Substitutions in an antibody Fv directed at 8-oxo-dGTP diphosphatase

The target was an alphaproteobacterial 8-oxo-dGTP diphosphatase, an enzyme that hydrolyzes an oxidized guanine nucleotide. The site combined charged and hydrophobic residues from its strands, helices and loops.

Target sequence: MTDRRIVYVSAGVLMQPDRTLLVARRPAGKAMAGLWELPGGKIEVGETPEEALVRELREEIAVTVHPAKASPLTFASHAYDNFHLVMPVFLVRDWDGEPTPREGQELKFVAPGDLHDLDAPEADLPLFDFIRDFDKAGGFA

Starting Fv: VH: EVKLVESGGGLVQPGGSLSLSCAASGFIFEDYGMTWVRQPPGKALEWLALIGDILYQFTTEYSASVKGRFTISRDNSQSILYLQMNALRAEDSATYYCTRPKGKSDAPEYWGQGTTLTVSS VL: DIQMTQSPASLSVSVGETVTITCRATKNVKYAVAWYQQKQGRSPQLLVYAADRLADGVPSRFSGSGSGTQFSLRINSLQSEDFGNYYCQHTLEAPFTFGGGTKLEIK

The predicted pose of the binder on its target:
């Protein structure tokens, strides 16, 4: 029996009107360097998932989002060796500020159909499948 | 209150080995990355190694000056960070600090008081 | 490895004055720079991270600025407790190197 702690992370699909979304890659020489992910981070004690996302966006990319503008989209659930990831994912179409790599990450906007060209954490692969398929079905229109 | 306490420093001959430990309290240890930084007497700070948090599966990185000789590790059940130091040289003489970086910035926010290693014949 | 060149190596100033310490990176580190204060015989303390964000509990007379390769730490209205050593550090990618330090002495 594997004793796995559940780790909660909020993530955001920051989507422009042309339906591209923001992805971030950690710099070389940091943990899990070279992998692309959605912006976000761990939910702290006393935070809602929306509050955690808003805090992380301000800290990581200098973007301000009102919590009410973060719409629930989906979630990811993935077992790692040492923990189980549960990641609520929010759609954000409206923000103040220009995404700026405050933590040294590389930032870019990509189309949903191009997500699978990215090297990404294993937990994010089904999420990328969902985003691509949701866009193909007109879900972001 | 976040608290970091290093121990294990001492006097060692060149070529010897020593293990440092850092007892952590006041936070959920496995939620945070940890680093070692050293400072030779009267000189600048030198980053040595990091070990990631549970989300990053405790992966490690090293400076070139210690890679292959030093090993960073953690005991999450006891909240202890370790630095195993082998093949010690005179230039390894320093005060060694255990640190907890601030969030994702990797900037050491909390520092222990340090433990001193002297490598001398 | 990215090198951080810090200047000046030392400064002698009076209480109440404003000081600026600078740091130059050999590579674009974006905003990934931190500043530390170390008083004699003590552990370093984080002052600024991400170039311009004050760490918790740091007085507002301290401020950081810069991006890319040029960074500054400014101390307004210097207090007697501010003397000591100051270090910059880049936090872009390992190894996270420090500057050589600035000794701040009160005249």
């Amino acid at each position: 029996m594997t004793d796995r702690r559940i780790v909660y992370v909020s993530a955001g699909v920051l989507m422009q009107p042309d339906r591209t979304l923001l992805v971030a890659r950690r710099p070389a020489g940091k943990a899990m360097a070279g992998l692309w992910e959605l912006p976000g981070g761990k939910i702290e004690v006393g935070e809602t998932p929306e509050e955690a996302l808003v805090r992380e966006l301000r800290e990581e990319i200098a973007v301000t989002v009102h919590p009410a503008k973060a719409s629930p989209l989906t979630f990811a659930s993935h077992a790692y060796d040492n923990f189980h990831l549960v990641m609520p994912v929010f759609l954000v179409r409206d923000w103040d500020g220009e995404p700026t790599p405050r933590e040294g990450q590389e930032l870019k906007f990509v189309a949903p159909g191009d997500l699978h060209d990215l090297d990404a954490p294993e937990a994010d692969l089904p999420l990328f499948d969902f985003i691509r398929d949701f866009d193909k079905a007109g879900g972001f229109a | 209150e976040v608290k970091l306490v290093e121990s294990g420093g001492g006097l060692v001959q060149p070529g010897g080995s020593l293990s440092l430990s850092c007892a952590a309290s006041g936070f959920i240890f496995e939620d945070y990355g940890m680093t070692w930084v050293r400072q030779p007497p009267g000189k600048a700070l030198e980053w040595l190694a990091l070990i990631g948090d549970i989300l990053y599966q405790f992966t490690t990185e090293y400076s070139a000056s210690v890679k292959g000789r030093f090993t960073i590790s953690r005991d999450n059940s006891q909240s202890i960070l370790y630095l195993q130091m082998n093949a010690l040289r005179a230039e390894d003489s320093a005060t060694y600090y255990c640190t907890r970086p601030k969030g994702k910035s990797d900037a050491p926010e909390y520092w222990g008081q340090g433990t001193t290693l002297t490598v001398s014949s | 490895d990215i090198q951080m060149t810090q200047s000046p190596a030392s400064l002698s100033v009076s209480v109440g004055e404003t000081v600026t310490i600078t740091c130059r990176a050999t590579k674009n580190v974006k905003y990934a720079v931190a500043w530390y204060q170390q008083k004699q015989g003590r552990s370093p303390q984080l002052l600024v991270y991400a170039a311009d964000r004050l760490a918790d509990g740091v007085p507002s007379r301290f401020s950081g600025s810069g991006s890319g390769t040029q960074f500054s730490l400014r101390i307004n209205s210097l207090q007697s407790e501010d003397f000591g050593n100051y270090y910059c550090q880049h936090t872009l990618e390992a190894p996270f190197t420090f500057g050589g330090g600035t000794k701040l002495e009160i005249k």

Binder residues carry the prefix H: (heavy chain) or L: (light chain), and target residues have none. Numbering is sequential along each chain. All structures and binding outcomes were predictions, unsupported by any affinity measurement. Each step was made from, and compared with, the best design so far, termed the parent.

Step 1. The substitution was L:leucine 92 to valine, at a CDR-L3 position that rested against Pro27 and Gly104. Predicted affinity was essentially unchanged, and the parent was kept. Valine reached the same residues, suggesting that the shorter side chain sufficed.

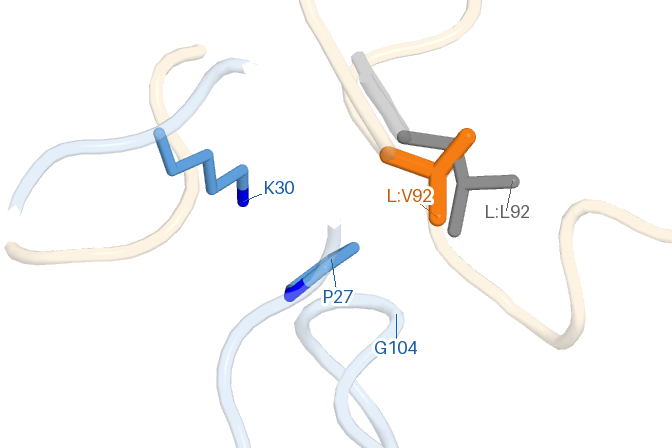
L:leucine 92 to valine near Pro27, Lys30 and Gly104, with the old side chain gray, the new one orange and target residues blue. Throughout, dashed lines are the polar contacts of just the one model drawn; the discussion ignores those that don't recur across predictions.

Step 2. In CDR-H2, H:aspartate 53, which formed a salt bridge with Lys42, was changed to glutamate. The calculation favored this design, and it became the parent. The bridge persisted, and H:Leu55 gained contact with Lys42. The extra methylene may have let the charges pair in a geometry that suited neighboring packing.

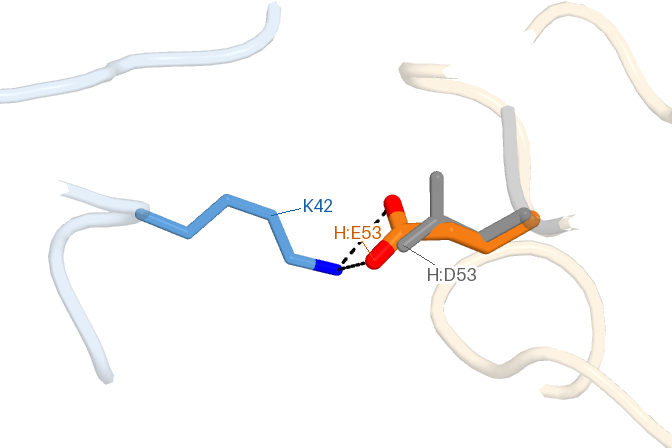
H:aspartate 53 to glutamate beside Lys42.

Step 3. H:aspartate 31 to proline (CDR-H1) was combined with L:tyrosine 31 to proline (CDR-L1). The aspartate had paired with Arg5 and hydrogen-bonded through its backbone to Lys42; the tyrosine had lain against Thr100 and Arg102. Predicted affinity decreased sharply, and the parent stood. The pose shifted, the aspartate's bridge and the Thr100 contact disappeared, and H:Leu55 left Val9, Lys42 and Phe83. Lost charge and constrained loop backbones could both have contributed.

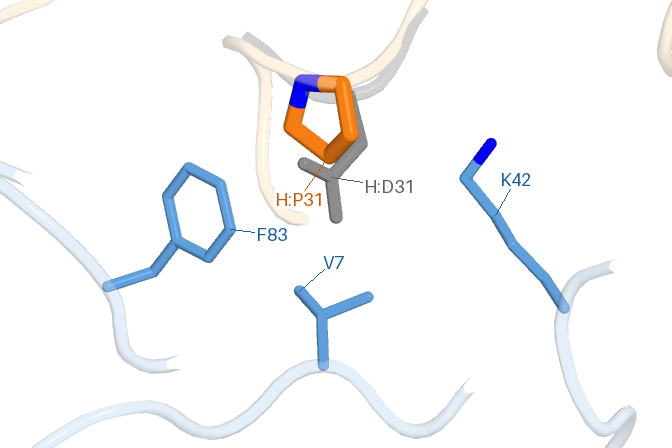
H:aspartate 31 to proline near Val7, Lys42 and Phe83, with the old binder laid onto the new pose.

Step 4. The substitutions were H:isoleucine 54 to valine, L:tyrosine 31 to arginine and L:phenylalanine 96 to tyrosine. The isoleucine had touched Val7 and Phe83, the tyrosine Thr100 and Arg102, and the phenylalanine Lys30. The design was predicted to bind far worse and was dropped. H:Val54 kept only Phe83, L:Tyr96 merely grazed Gly29 and Lys30, and L:Ala50 lost its backbone hydrogen bond to Arg102. L:Arg31 lay near Arg102, making repulsion one plausible cause.

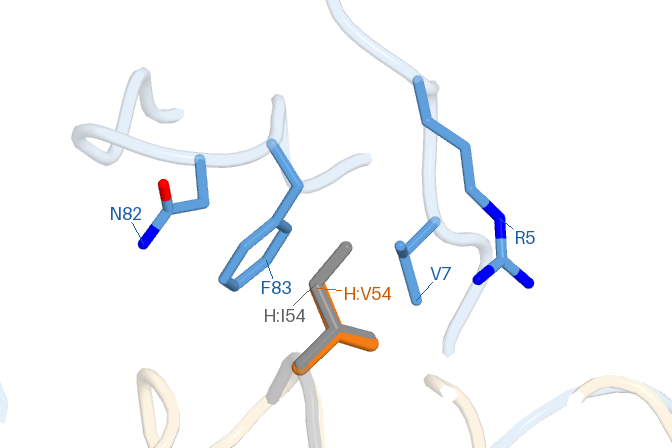
H:isoleucine 54 to valine near Arg5, Val7, Asn82 and Phe83.

Step 5. L:tyrosine 31 to alanine was tested alone, removing the ring that met Thr100 and Arg102. By the model, the variant was less likely to bind, so the parent remained. Alanine made no stable contact, and L:Arg53 lost its hydrogen bond to the Arg58 backbone. The ring's packing had apparently been useful in this setting.

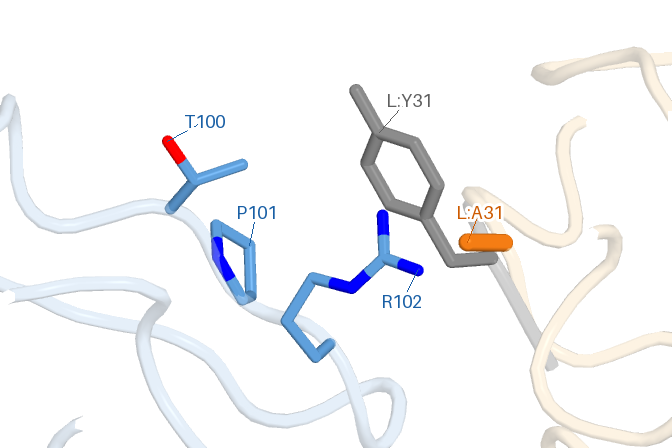
L:tyrosine 31 to alanine beside Thr100, Pro101 and Arg102.

Step 6. This step joined H:leucine 55 to tyrosine, H:phenylalanine 58 to serine and L:threonine 91 to glycine. The leucine had contacted Val9, Lys42 and Phe83, the phenylalanine Asn82, and the threonine backbone Lys30. The calculation strongly disfavored the set, which was discarded. H:Tyr55 met Phe83 and Leu85, H:Ser58 had no lasting partner, and L:Gly91 retained the backbone bond. A ring may have fitted the leucine's niche poorly, though its effect was not isolated.

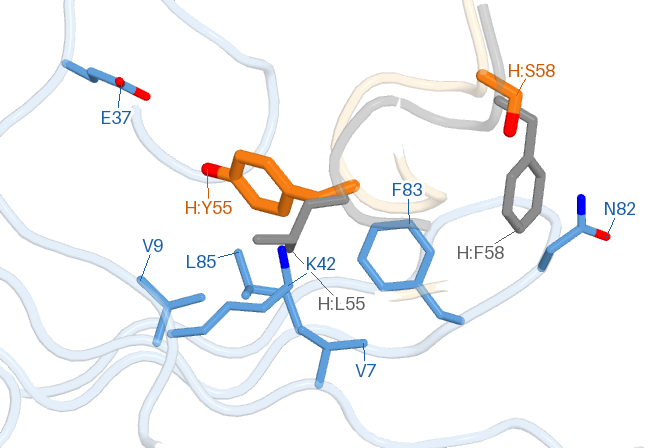
H:leucine 55 to tyrosine and H:phenylalanine 58 to serine near Val9, Lys42, Asn82, Phe83 and Leu85.

Step 7. H:leucine 55 to aspartate accompanied L:aspartate 52 to glutamate and L:threonine 91 to tryptophan. The old residues had engaged, respectively, the patch around Val9 and Phe83, the charge of Arg102, and Lys30. Predicted affinity decreased greatly, and the parent was retained. No reliable pose emerged, so contacts could not explain the result. Charge on a hydrophobic patch and crowding by tryptophan were possibilities.

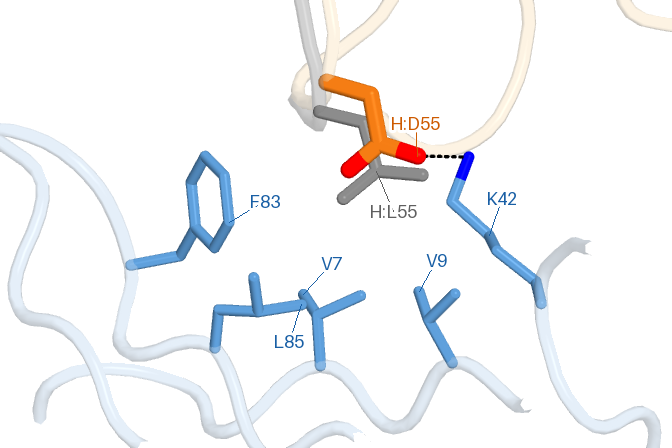
H:leucine 55 to aspartate with Val7, Val9, Lys42, Phe83 and Leu85.

Step 8. The light chain received L:lysine 30 to serine, L:tyrosine 31 to alanine and L:leucine 92 to valine. The lysine had touched Pro101 and bonded to the Gly104 and Gln105 backbones; the tyrosine had met Thr100 and Arg102, and the leucine Pro27 and Gly104. This design was predicted to bind better and became the parent. L:Ser30 lay against Arg102 and bonded to the Gly104 backbone, L:Val92 touched Gly104, and L:Ala31 and L:Ala32 formed backbone-to-backbone hydrogen bonds with Arg102. Since the alanine alone had been disfavored and the valine neutral, the serine probably mattered in combination, with adjacent small residues letting the backbones approach.

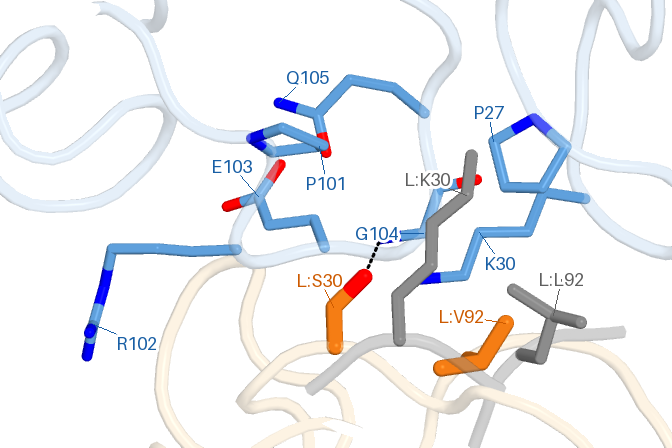
L:lysine 30 to serine and L:leucine 92 to valine near Pro27 and the Pro101 to Gln105 segment.

Step 9. H:phenylalanine 58 to isoleucine was paired with L:serine 30 to arginine. The phenylalanine by then only brushed Asn82, whereas the serine engaged Arg102 and Gly104. The model rated the pair much less likely to bind, and it was set aside. H:Ile58 had no stable contact. L:Arg30 kept the Gly104 bond, but L:Ala31 parted from Arg102, consistent with a long cationic side chain disturbing the close approach.

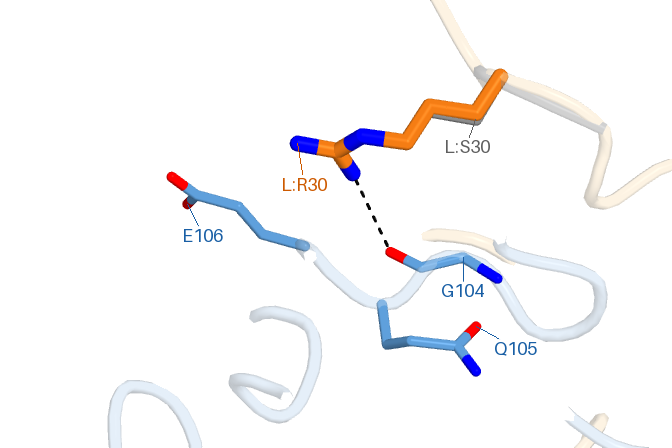
L:serine 30 to arginine near Gly104, Gln105 and Glu106, with the old binder laid onto the new pose.

Step 10. H:glutamate 53, the partner of Lys42, was changed to tyrosine, and L:arginine 53, close to Arg58 and Arg102, to tryptophan. Predicted affinity decreased markedly, leaving the parent in place. L:Trp53 lay against Arg58, Glu59 and Arg102, but H:Tyr53 scarcely reached Lys42, which also lost its contacts with H:Asp31 and H:Leu55. Disruption around Lys42 probably outweighed the new packing.

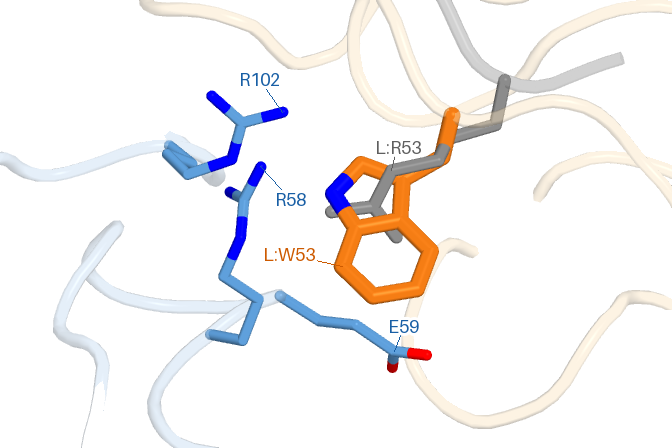
L:arginine 53 to tryptophan beside Arg58, Glu59 and Arg102.

Step 11. The substitutions were H:phenylalanine 58 to serine, at the marginal Asn82 contact, and L:alanine 31 to lysine, at the backbone pairing with Arg102. The design was heavily disfavored by the calculation and not kept. H:Ser58 found no steady partner, while L:Lys31 touched Arg102 without the backbone bond. That loss and the adjacent positive charges were likely contributors.

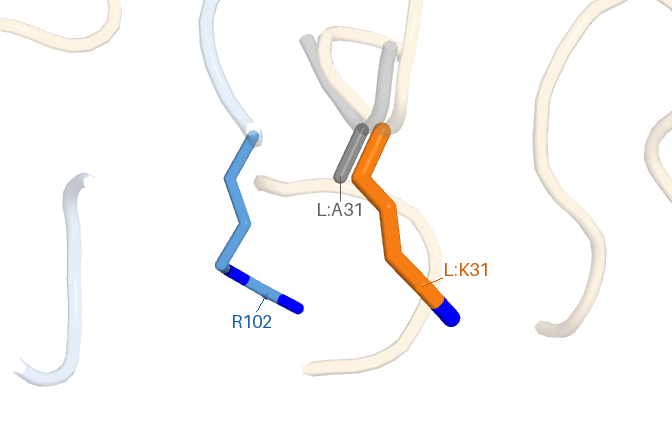
L:alanine 31 to lysine beside Arg102.

Step 12. H:aspartate 31, H:lysine 104 and L:alanine 31 were each changed to glutamine. The aspartate had engaged Arg5 and Lys42, and the alanine Arg102; the CDR-H3 lysine had bridged to Glu56, Glu60 and Glu103 and bonded to the Gly40 backbone. The variant was predicted to bind much worse and was rejected. The salt bridges at these positions vanished. L:Gln31 hydrogen-bonded to Arg102 without the backbone pairing, and L:Ser30 lost its contacts. The cost could not be assigned to one substitution.

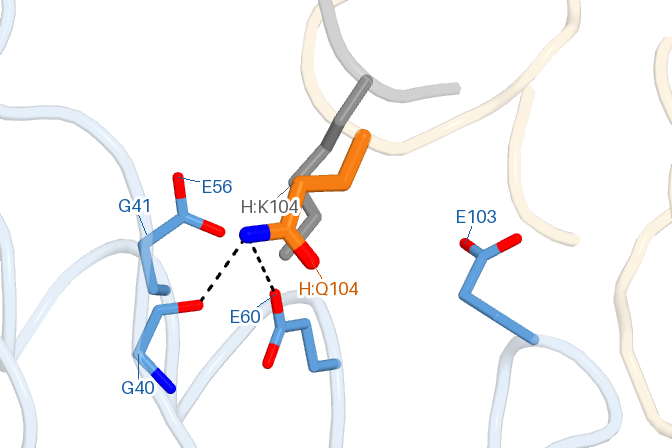
H:lysine 104 to glutamine near Gly40, Glu56, Glu60 and Glu103.

Step 13. H:tyrosine 56, which lay against the target's Arg26 and Ala31, was changed to arginine, and L:alanine 31, paired with Arg102, to valine. Predicted affinity decreased, and the parent stayed. H:Arg56 bridged to Glu37 and touched Ala31 and Met32, but sat near the like charge of Arg26. L:Val31 still touched Arg102, yet both it and L:Ala32 lacked the backbone bonds. Either repulsion or the branched valine could have been responsible.

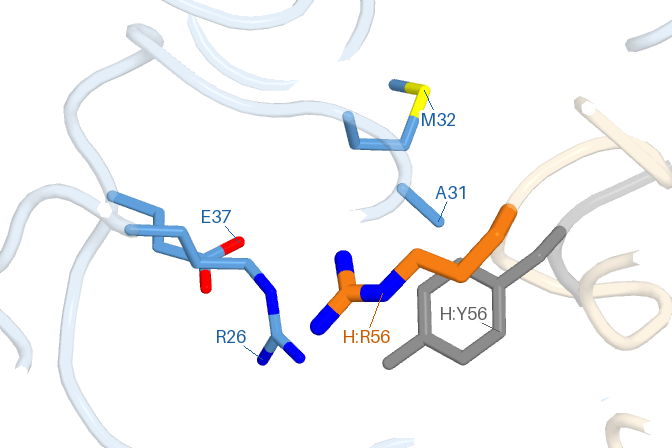
H:tyrosine 56 to arginine near Arg26, Ala31, Met32 and Glu37.

Step 14. CDR-H2 received H:glycine 52 to aspartate and H:isoleucine 54 to methionine. The glycine had made no stable contact, and the isoleucine had touched Phe83. By the model, this design was more likely to bind, and it became the parent. H:Met54 reached Arg5 as well as Phe83, while H:Asp52 only skimmed the target's Ala31. Methionine's flexible reach offered a plausible reason, although the aspartate's charge might also have helped.

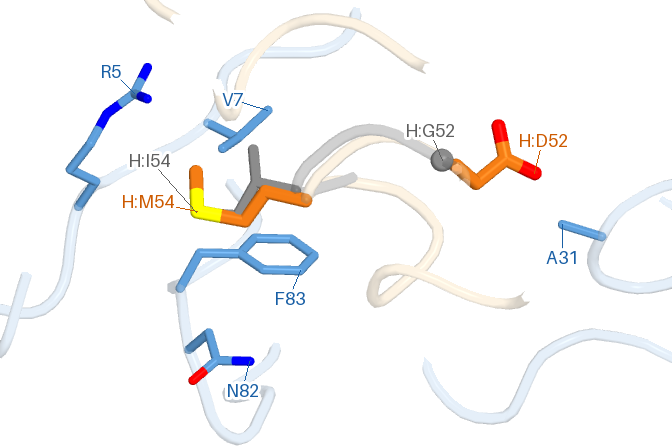
H:isoleucine 54 to methionine and H:glycine 52 to aspartate near Arg5, Val7, Ala31, Asn82 and Phe83.

Step 15. H:aspartate 31 to leucine, H:phenylalanine 58 to tyrosine and H:aspartate 106 to glycine were made together. The aspartates had bridged to Arg5 and Lys30, respectively, and the phenylalanine had grazed Asn82. The calculation strongly disfavored the result, and the parent was kept. H:Leu31 rested on Arg5 and Val7, H:Tyr58 remained peripheral, H:Gly106 had no stable partner, and H:Met54 lost Arg5. Added hydrophobic contact apparently did not replace the charge pairs.

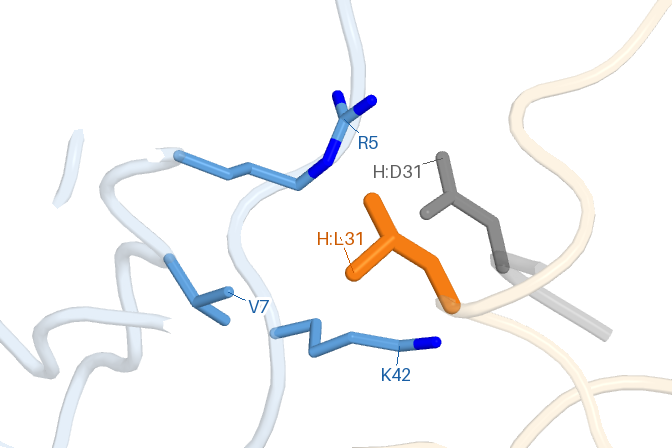
H:aspartate 31 to leucine near Arg5, Val7 and Lys42.

Step 16. H:leucine 55, seated against Val9, Lys42 and Phe83, was changed to valine. The variant was predicted to bind worse and was not adopted. Valine touched Val7 and Phe83, while H:Glu30 lost its Arg5 bridge and H:Gln57 its Tyr80 contact. Leucine's length and shape, beyond hydrophobicity alone, seemed to suit this patch.

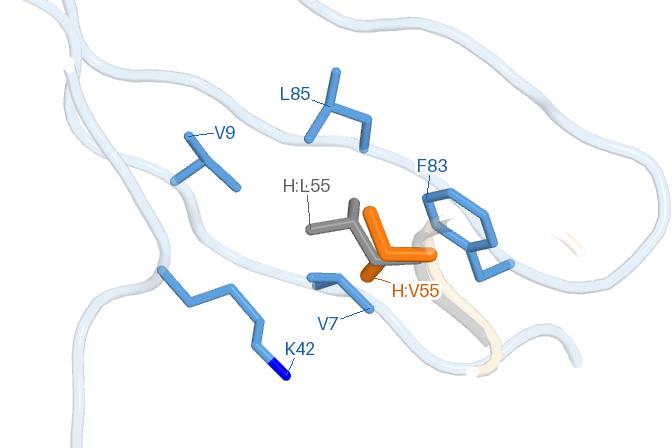
H:leucine 55 to valine near Val7, Val9, Lys42 and Phe83.

Step 17. H:lysine 104 to aspartate reversed the charge of a residue that had bridged to Glu56 and Glu60 and bonded to the Gly40 backbone. Predicted affinity was about the same, and the parent was retained. H:Asp104 lost those interactions and lay against the like-charged Glu59, while L:Ser30 gained contact with Glu103. The contacts did not explain this tolerance, which cautioned against blaming step 12 on the lysine's removal.

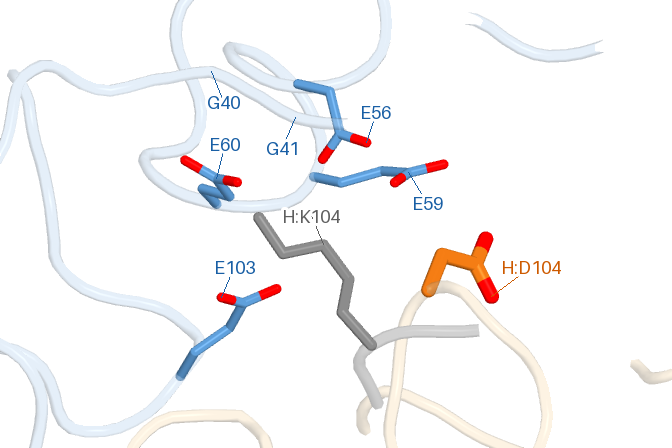
H:lysine 104 to aspartate near Gly40, Glu56, Glu59 and Glu60.

The best design was that of step 14. It carried H:Asp52, H:Glu53, H:Met54, L:Ser30, L:Ala31 and L:Val92, and was predicted to bind far better than the starting Fv, with a confidently modelled interface.

Final Fv: VH: EVKLVESGGGLVQPGGSLSLSCAASGFIFEDYGMTWVRQPPGKALEWLALIDEMLYQFTTEYSASVKGRFTISRDNSQSILYLQMNALRAEDSATYYCTRPKGKSDAPEYWGQGTTLTVSS VL: DIQMTQSPASLSVSVGETVTITCRATKNVSAAVAWYQQKQGRSPQLLVYAADRLADGVPSRFSGSGSGTQFSLRINSLQSEDFGNYYCQHTVEAPFTFGGGTKLEIK

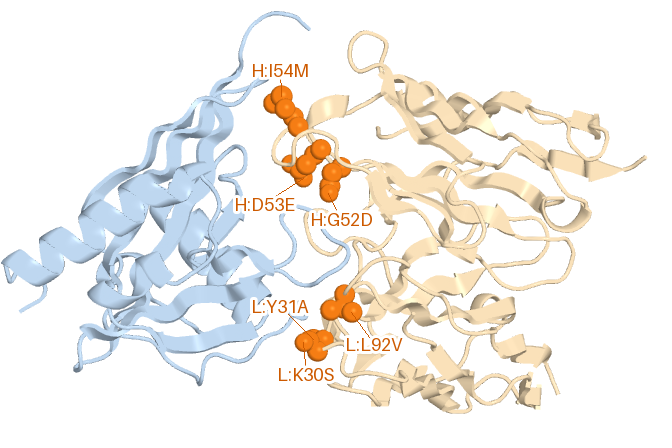
The final complex, with the target pale blue, the binder pale orange and side chains differing from the start as orange spheres.

Overall, the predictions favored acidic partners for the target's basic residues: H:Glu30 and H:Asp31 at Arg5, H:Glu53 at Lys42, H:Asp106 at Lys30 and L:Asp52 at Arg102. Among these, only the preference for glutamate over aspartate at H:53 was isolated. Around Phe83 they favored leucine over valine at H:55, and methionine at H:54 together with H:Asp52. At Arg102 they favored small residues at both L:30 and L:31, which appeared to permit backbone pairing; shrinking L:31 alone was disfavored.

The calculation disfavored designs that placed new positive charge near Arg102 or Arg26, enlarged the small CDR-L1 residues, put proline in CDR-H1 and CDR-L1, removed the acidic partners or replaced H:Phe58, although all of this evidence came from combined substitutions. It tolerated leucine or valine at L:92 and, despite the lysine's salt bridges, lysine or aspartate at H:104.